Student: The target is endoribonuclease YbeY from Campylobacterales: MLEIDNQTPLESDFLLLEKIADVLASTQIIELVLVSDETMREINRDLRDCDYATDVLSFPLEAIPHTPLGSVVINAPLAQENALKLGHSLEDEIALLFIHGVLHLLGYDHEKDKGEQRQKEGELIKAFDLPLSLIERTQEC

The starting design is an 80-residue minibinder: SRRRRLQKKVRMLEFEVENASGAVGMLAFRLKDAQAQYAAAPTERIAAKIRMLQTRLAITKELLARKIVQLAEAREELAQ

Structure prediction before any mutation:
Amino acid sequence: MLEIDNQTPLESDFLLLEKIADVLASTQIIELVLVSDETMREINRDLRDCDYATDVLSFPLEAIPHTPLGSVVINAPLAQENALKLGHSLEDEIALLFIHGVLHLLGYDHEKDKGEQRQKEGELIKAFDLPLSLIERTQEC
Amino acid sequence: SRRRRLQKKVRMLEFEVENASGAVGMLAFRLKDAQAQYAAAPTERIAAKIRMLQTRLAITKELLARKIVQLAEAREELAQ
């Protein structure tokens, strides 16, 4: 299940992301937080000891009954900028960032697991008919 | 051995403390945002979100505190 906290003026029905969440975590809650670039810089400064805007962050939670798997935080303006640069839709870019973030919540985003994460991302990109060019984007982590 | 197992345990606990600490920060951030939304336009929907965030924050803070103690104990054991 997907819980959405949209702190931006972006309008979307988020149906694709709900489908992705159902495939990846059918019995668990995933929190999606959409934020501005300014808010993402604040989060990075306060929580990651960085002063850079980034496109996606993940905040895993311990597996406790009735607690979500964690939060995926997406910088919506930066996602729009990158989608324009790479020649695909905002919805496609957000879907990639969401897939990346959820795989991190599931423990794929370890140094040893980078090959497994990229393979799983590629499978999901194909399964949801996303542009295959997105596979190359996963290397920027 | 014992030393290698304790080193692995310490690294695992460091990772878990970092994750729980990040989750506490994110929940606190979301709570602050929801409280600002409520102050601007009070609704029962936002009030329910605040209560949910407060509950999740309290649970996660307690988990973090337990992990910090476990990490300190593991580090002391490794140093012996």
């Amino acid at each position: 299940m997907l819980e959405i906290d949209n702190q931006t003026p972006l309008e979307s029905d988020f149906l694709l992301l709900e489908k992705i969440a159902d495939v990846l975590a059918s019995t668990q809650i995933i929190e999606l937080v959409l934020v501005s670039d300014e808010t993402m810089r604040e989060i990075n400064r306060d929580l990651r000891d960085c002063d850079y805007a980034t496109d996606v962050l993940s905040f895993p939670l311990e597996a406790i009954p009735h607690t979500p798997l964690g939060s995926v935080v997406i910088n919506a303006p930066l996602a729009q900028e990158n989608a324009l640069k790479l020649g695909h839709s905002l919805e496609d870019e957000i879907a990639l960032l969401f897939i990346h973030g959820v795989l991190h919540l599931l423990g794929y985003d370890h140094e040893k697991d980078k090959g497994e994460q990229r393979q799983k991302e590629g499978e999901l990109i194909k399964a949801f008919d996303l542009p295959l060019s997105l596979i190359e984007r996963t290397q920027e982590c | 051995s014992r030393r290698r197992r304790l080193q692995k345990k310490v690294r695992m606990l460091e990772f878990e403390v970092e994750n729980a600490s990040g989750a506490v920060g994110m929940l606190a951030f979301r709570l602050k945002d929801a409280q600002a939304q409520y102050a601007a336009a009070p609704t029962e929907r936002i009030a329910a979100k605040i209560r949910m965030l407060q509950t999740r924050l309290a649970i996660t803070k307690e988990l973090l505190a337990r992990k910090i103690v476990q990490l300190a104990e593991a580090r002391e054991e490794l140093a012996q």

How does it sit on the target?

Tutor: Two helices form the interface. On the first, binder Ala23, Met26 and Phe29 cover a largely hydrophobic patch made of target Thr39, Ile43, Phe59, Leu61 and Val73. Binder Arg30, along with Lys49 and Arg56 from the second helix, faces the target's acidic Glu3, Asp5 and Glu31. All structures here are computer models, and the effects on binding are predicted from them, not measured.

Student: Each trial edits the best binder so far, the parent. The first takes Ile59 to Trp, on the second helix, where the isoleucine only grazes target Ile64. What happens?

Tutor: Predicted affinity hardly moves, so the parent stays. The tryptophan just brushes target Thr67, apparently burying little of its large ring.

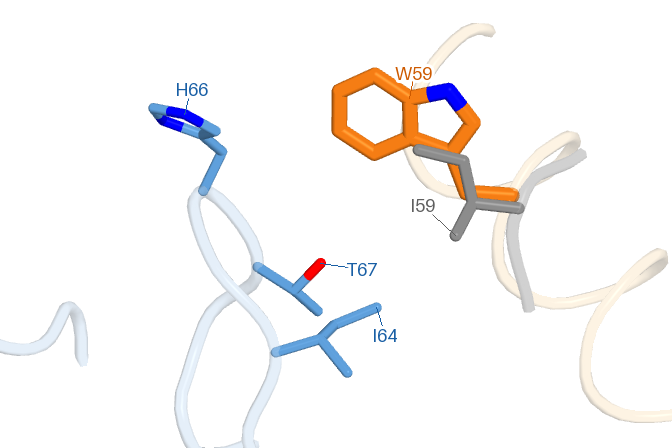
Ile59 to Trp near target Ile64, His66 and Thr67, with the old side chain gray, the new one orange and target residues blue. Only one of the repeated predictions is pictured each time, with dashes for its possible hydrogen bonds; the text goes by what most predictions agree on, which may be fewer bonds.

Student: What about Met26 to Leu? The methionine lies against target Ile43, Phe59 and Val73.

Tutor: Predicted affinity rises sharply, and this becomes the parent. Leu26 keeps Phe59 and Val73 but leaves Ile43. Elsewhere, binder Ile59 settles against target Ile64, binder Thr60 and Leu63 reach target Leu61, and binder Asp33 eases away from target Gln7 and the like-charged Asp5. The shorter leucine may let both helices seat better.

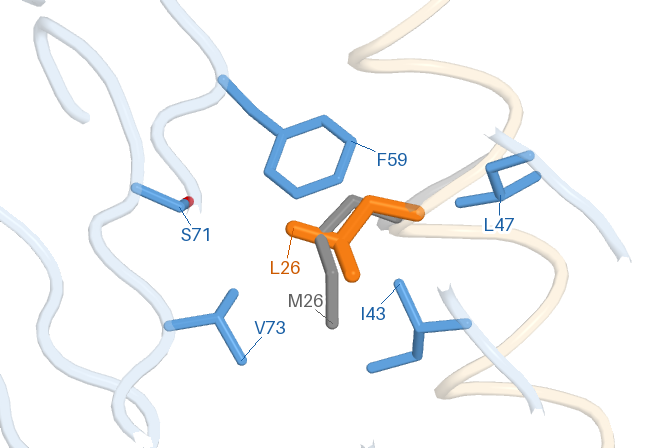
Met26 to Leu among target Ile43, Phe59 and Val73.

Student: Now Asn19 to Ile comes with Arg56 to Val. Asn19 rests on target Pro60, while Arg56 forms salt bridges with target Glu3 and Glu31 and touches Pro68.

Tutor: Predicted affinity falls steeply, and the binder cannot be placed reliably. Losing the arginine's charge pairing is a plausible cause, though this trial cannot separate the edits.

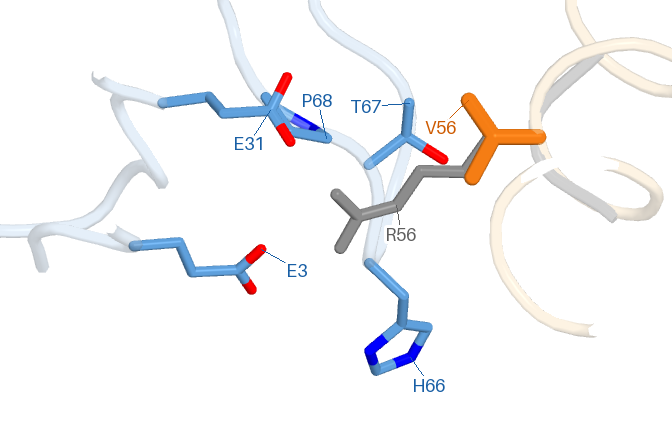
Arg56 to Val, overlaid on the parent's pose, near target Glu3, Glu31 and Pro68.

Student: And Asn19 to Arg together with Leu26 to Phe? The old residues touch target Pro60 and the Phe59 and Val73 patch, respectively.

Tutor: The pair makes predicted affinity fall. Arg19 keeps Pro60 and pairs with target Glu62, and Phe26 adds target Leu47 and Ser71. However, binder Ala23 loses target Leu61, and binder Arg30 loses target Val33. The larger ring might prop the helix away, but either edit could be responsible.

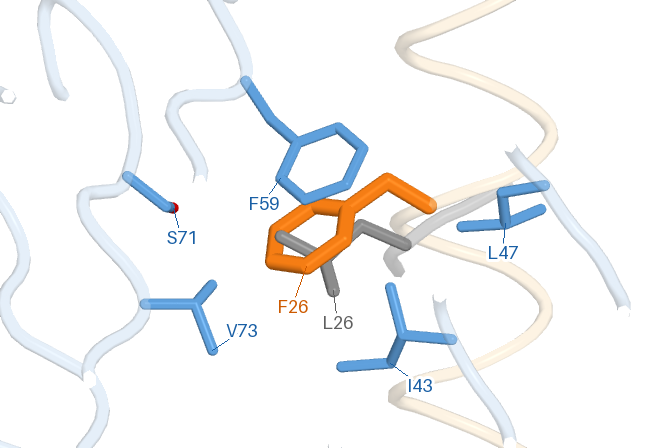
Leu26 to Phe among target Leu47, Phe59, Ser71 and Val73.

Student: Binder Gly25 scarcely reaches target Leu47. What does Gly25 to Trp do?

Tutor: Predicted affinity falls. The tryptophan lies on target Glu42, Ile43 and Asp46, hydrogen bonding to the aspartate, while binder Phe29 loses Glu42 and Ile43. The new ring seems to compete for surface its neighbour already covers.

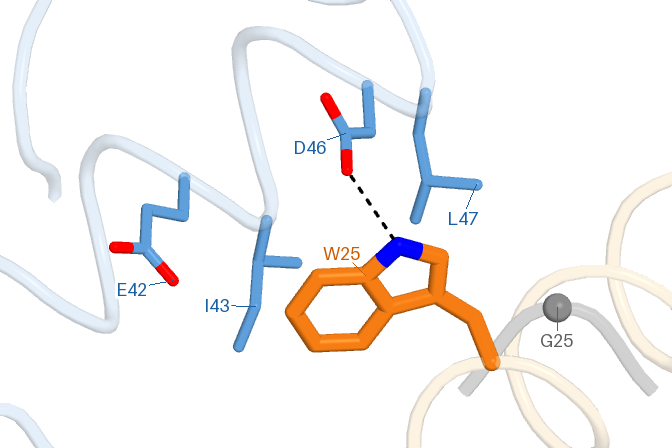
Gly25 to Trp beside target Glu42, Ile43, Asp46 and Leu47.

Student: Next is Asp33 to Gln, further along the first helix. In the parent, the aspartate makes only faint contact with target Gln7.

Tutor: Here predicted affinity rises, and the edit is carried forward. Gln33 hydrogen bonds to Gln7. Its longer side chain probably reaches that partner more easily, and a neutral amide may suit this acidic neighbourhood.

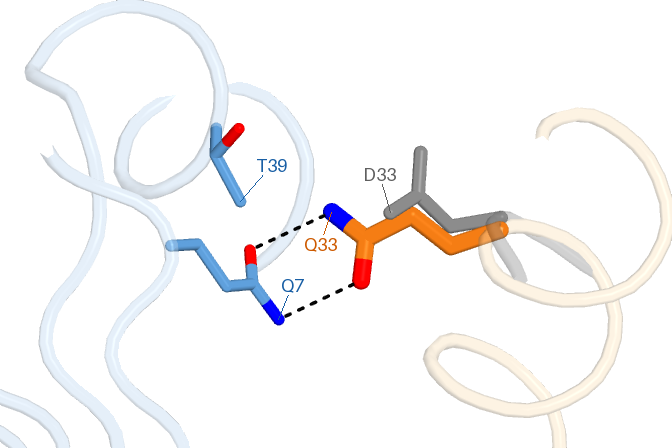
Asp33 to Gln near target Gln7 and Thr39.

Student: Suppose Ala20 to Leu is combined with Gln33 to Asn. The alanine skims target Leu61, and the glutamine has that hydrogen bond to target Gln7.

Tutor: There is a large fall in predicted affinity. Asn33 still touches Gln7 but makes no hydrogen bond, perhaps being too short. Leu20 presses on target Glu62, which loses the salt bridge it has with binder Lys67 in the parent. Either disruption could contribute.

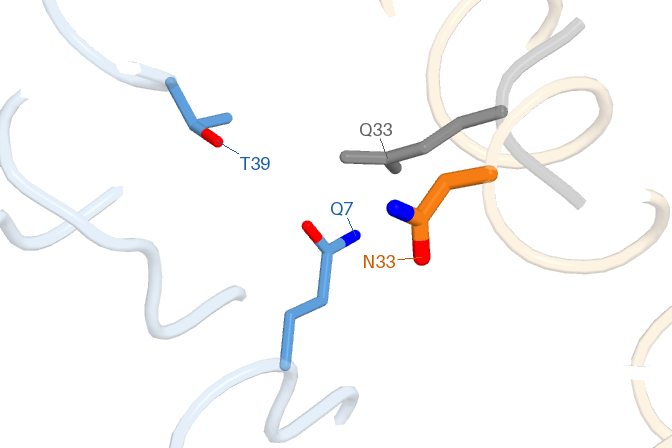
Gln33 to Asn near target Gln7 and Thr39.

Student: How about Ala23 to Met plus Lys67 to Arg? Ala23 touches target Leu61, and Lys67 pairs with target Glu62.

Tutor: Predicted affinity rises, so both edits join the parent. Met23 spreads across target Phe59, Leu61 and Gly70, and Arg67 preserves the salt bridge. Binder Leu63 also gains target Ile64, while binder Thr60 leaves Leu61. Fuller hydrophobic packing by the methionine is a reasonable explanation, although neither edit is made alone here.

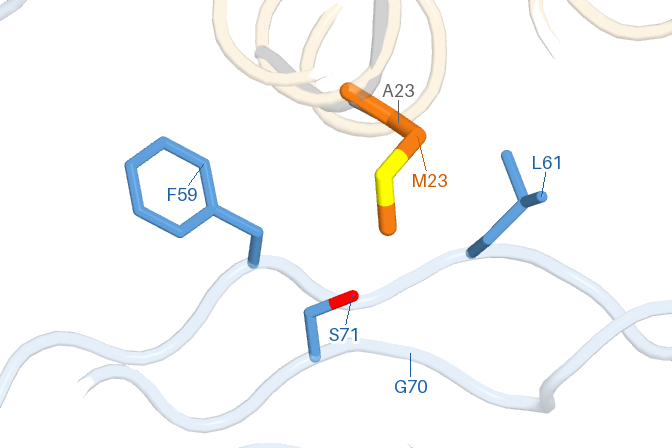
Ala23 to Met among target Phe59, Leu61 and Gly70.

Student: Next door, binder Gly22 is only just in contact with target Phe59. What comes of Gly22 to Phe?

Tutor: Predicted affinity stays about level, and the glycine remains. The ring meets target Leu47, Arg48 and Phe59, so the contacts do not explain why nothing is gained.

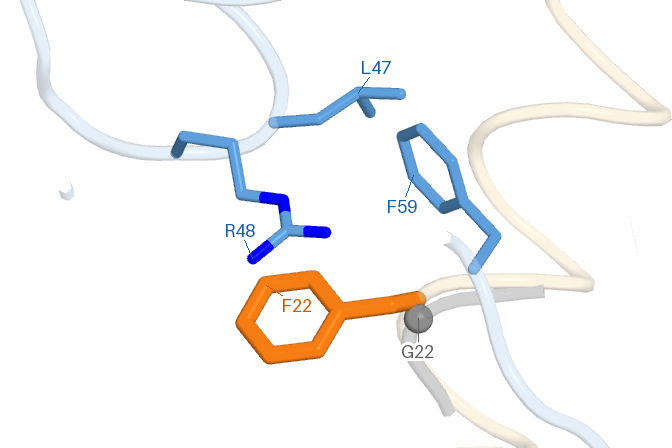
Gly22 to Phe beside target Leu47, Arg48 and Phe59.

Student: Then Arg30 to Asn, where the arginine forms salt bridges with target Asp5 and Glu31?

Tutor: Predicted affinity falls a long way, with no dependable binding pose. A short, neutral amide probably cannot replace a long, positive side chain reaching the acids on the target's strands.

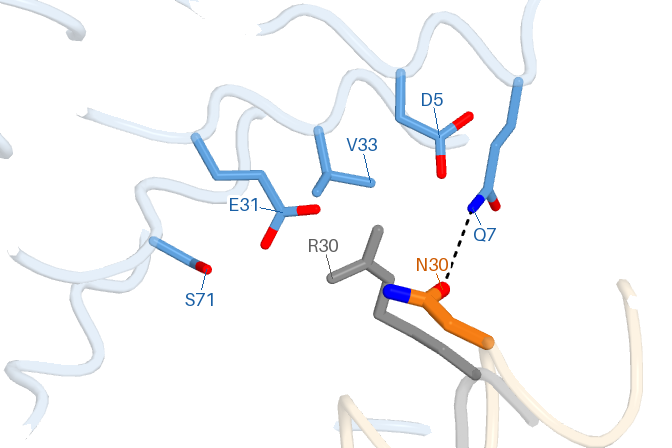
Arg30 to Asn near target Asp5, Glu31 and Val33.

Student: Earlier in that helix, binder Phe15 leans on target His110. Does Phe15 to Trp matter?

Tutor: It leaves predicted affinity much the same, and the parent keeps Phe15. Tryptophan leans on the same histidine, suggesting that either aromatic ring serves.

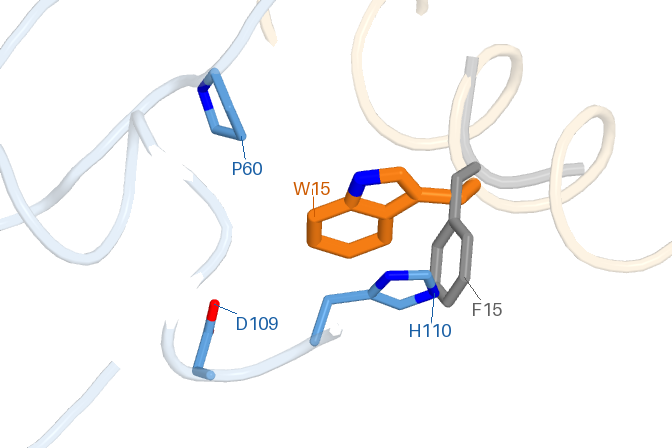
Phe15 to Trp beside target Pro60, Asp109 and His110.

Student: What of Phe29 to Gln? The ring covers Thr39, Glu42 and Ile43 on a target helix.

Tutor: Predicted affinity falls sharply, and the binder shifts position. Gln29 keeps only Thr39 of that surface and hydrogen bonds to target Gln7, while binder Gln33 loses its own bond there. The broad, nonpolar ring likely anchors this end of the helix in a way an amide cannot.

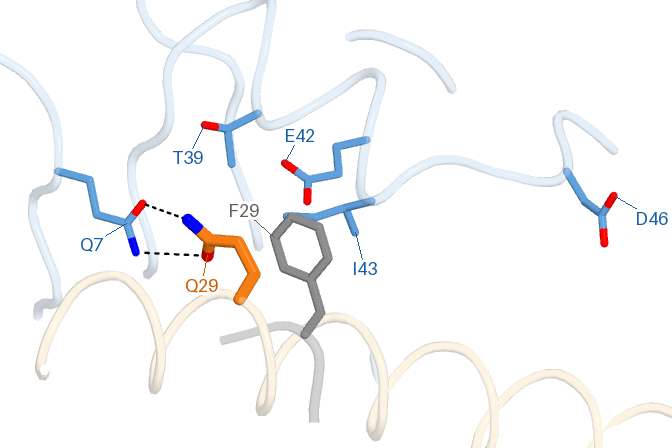
Phe29 to Gln among target Gln7, Thr39, Glu42 and Ile43.

Student: Now take Arg56 to Glu on its own. The arginine still pairs with target Glu3 and Glu31 and lies against Pro68.

Tutor: The fall in predicted affinity is large, and no trustworthy pose emerges. Reversing the charge presumably turns attraction into repulsion. That also fits the earlier valine variant, which removes the same positive charge.

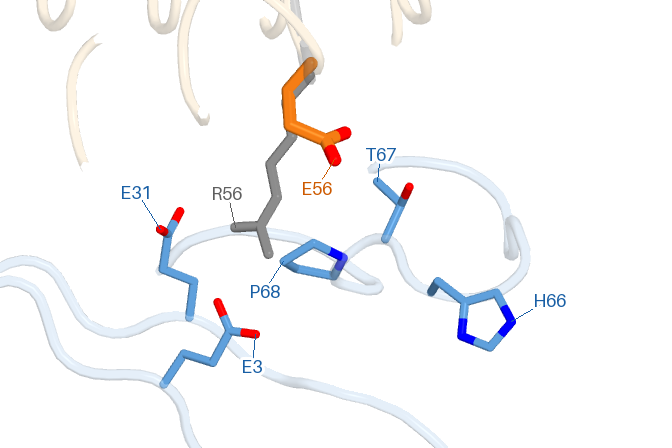
Arg56 to Glu, overlaid on the parent's pose, near target Glu3, Glu31 and Pro68.

Student: And Arg30 to Asp, replacing the partner of target Asp5 and Glu31?

Tutor: Again predicted affinity falls steeply, leaving the binder's placement uncertain. Aspartate would set a negative charge among acids. Since neutral asparagine is also very costly, losing the arginine may be enough even without repulsion.

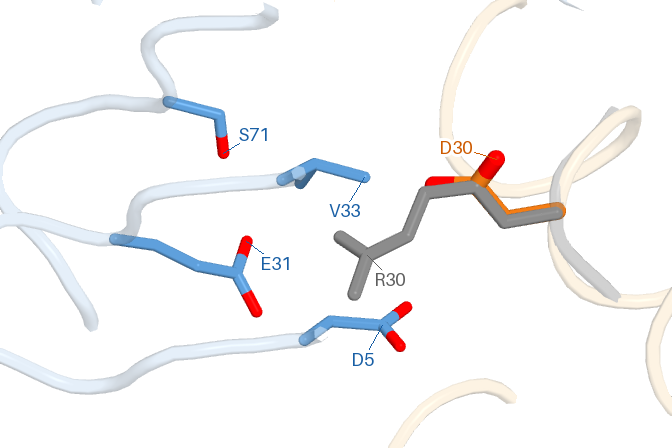
Arg30 to Asp, overlaid on the parent's pose, near target Asp5, Glu31 and Val33.

Student: Binder Met23 spans target Phe59, Leu61 and Gly70. How does Met23 to Leu fare?

Tutor: Predicted affinity falls. Leucine retains only Leu61, so methionine's longer, flexible chain appears to supply the reach. With binder Arg67 unchanged, this supports a contribution from Met23 itself.

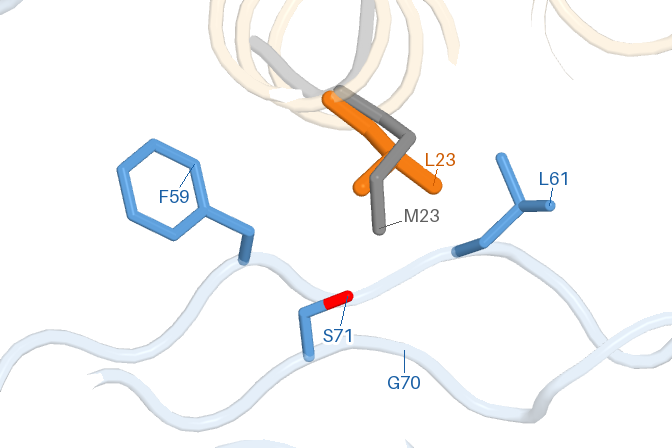
Met23 to Leu among target Phe59, Leu61 and Gly70.

Student: Back on the second helix, Ile59 now rests on target Ile64. What follows from Ile59 to Gly?

Tutor: Predicted affinity is essentially unchanged, and the isoleucine stays. Glycine has no lasting contact with the target. As tryptophan makes little difference either, this position seems peripheral.

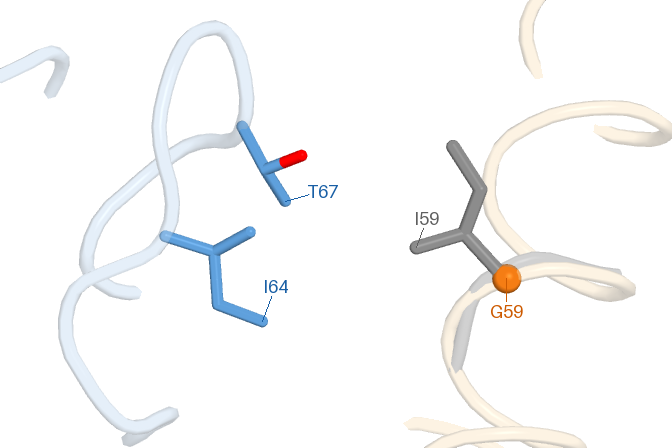
Ile59 to Gly near target Ile64 and Thr67.

Student: A turn further on, Leu63 touches Glu62 and Ile64 in a target loop. What about Leu63 to His?

Tutor: Predicted affinity holds roughly steady, so the parent stands. Histidine keeps those contacts and adds a hydrogen bond to Glu62. That bond may merely repay the cost of taking polar groups out of water.

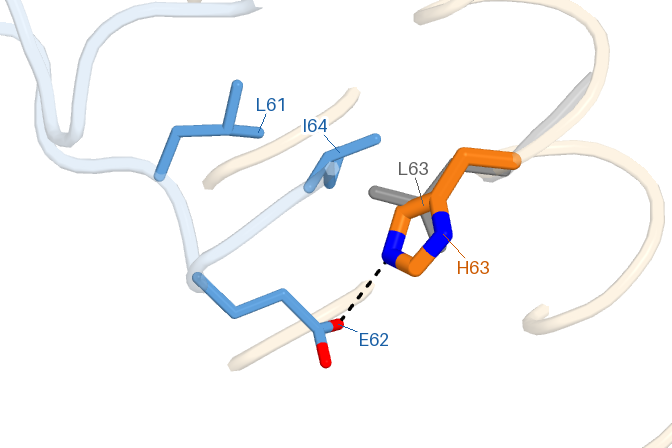
Leu63 to His beside target Leu61, Glu62 and Ile64.

Student: Consider Lys49 to Asn with Leu63 to Asn. The lysine forms a salt bridge with target Asp5, and the leucine sits on that same loop.

Tutor: Together they make predicted affinity fall heavily, and the complex cannot be modelled with confidence. Because position 63 tolerates histidine, I suspect the lost lysine charge, but the smaller asparagine could also give up packing on the loop.

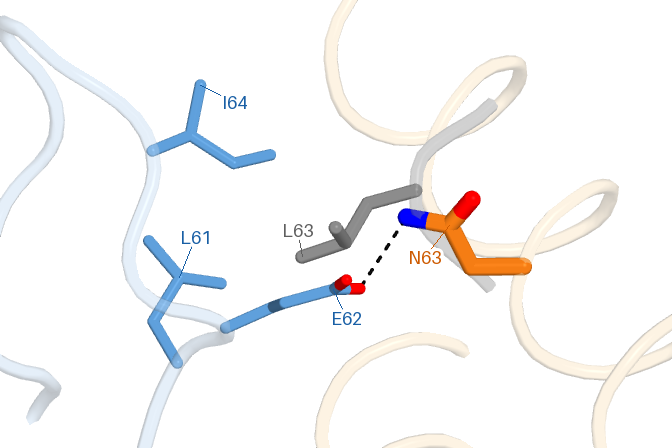
Leu63 to Asn beside target Leu61, Glu62 and Ile64.

Student: What does Leu26 to Ile do, where the leucine nestles against target Phe59 and Val73?

Tutor: Predicted affinity falls sharply, with no reliable pose to inspect. Isoleucine is the same size but branches closer to the backbone, which may spoil the fit. Alongside the methionine and phenylalanine variants, this suggests that the site selects for shape as well as hydrophobicity.

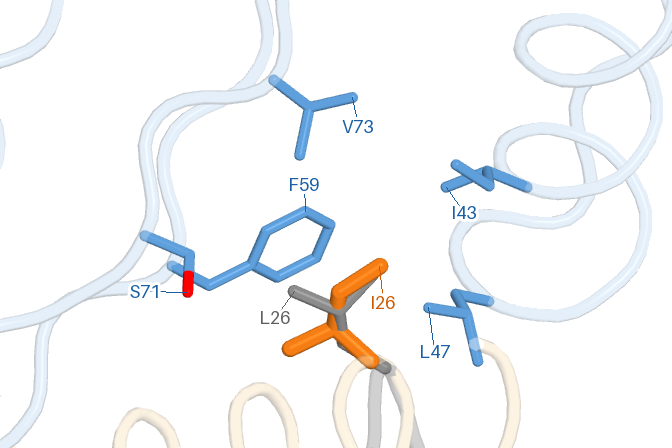
Leu26 to Ile among target Ile43, Phe59 and Val73.

Student: Which design comes out best overall?

Tutor: The one carrying Met26 to Leu, Asp33 to Gln, Ala23 to Met and Lys67 to Arg: SRRRRLQKKVRMLEFEVENASGMVGLLAFRLKQAQAQYAAAPTERIAAKIRMLQTRLAITKELLARRIVQLAEAREELAQ

Its predicted affinity is far above the starting design's, and its interface is modelled with confidence.

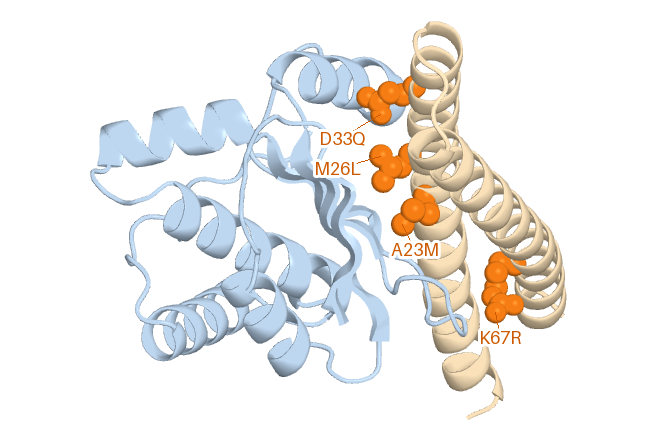
The whole final complex, with the target pale blue, the binder pale orange and side chains that differ from the start as orange spheres.

Student: So what does this target want from a binder?

Tutor: The predictions favor a closely fitted hydrophobic centre on the binder's first helix: leucine at 26 against target Phe59 and Val73, a long, flexible methionine at 23 reaching target Phe59, Leu61 and Gly70, and an aromatic ring at 29 over target Thr39, Glu42 and Ile43.

Beside it, they favor long, positive side chains facing target Glu3, Asp5 and Glu31. The evidence is clearest for binder Arg30 and Arg56, and less direct for Lys49. Binder glutamine at 33 supplies a hydrogen bond to target Gln7, and a positive residue at 67 pairs with target Glu62.

Binder positions 15, 22, 59 and 63 accept some variation without predicted gain. The changes to avoid are removing or reversing the positive charges at the acidic patch, reshaping Leu26, shortening Met23, swapping Phe29 for a polar side chain, and adding bulk at 25, where new contacts appear to come at a neighbour's expense.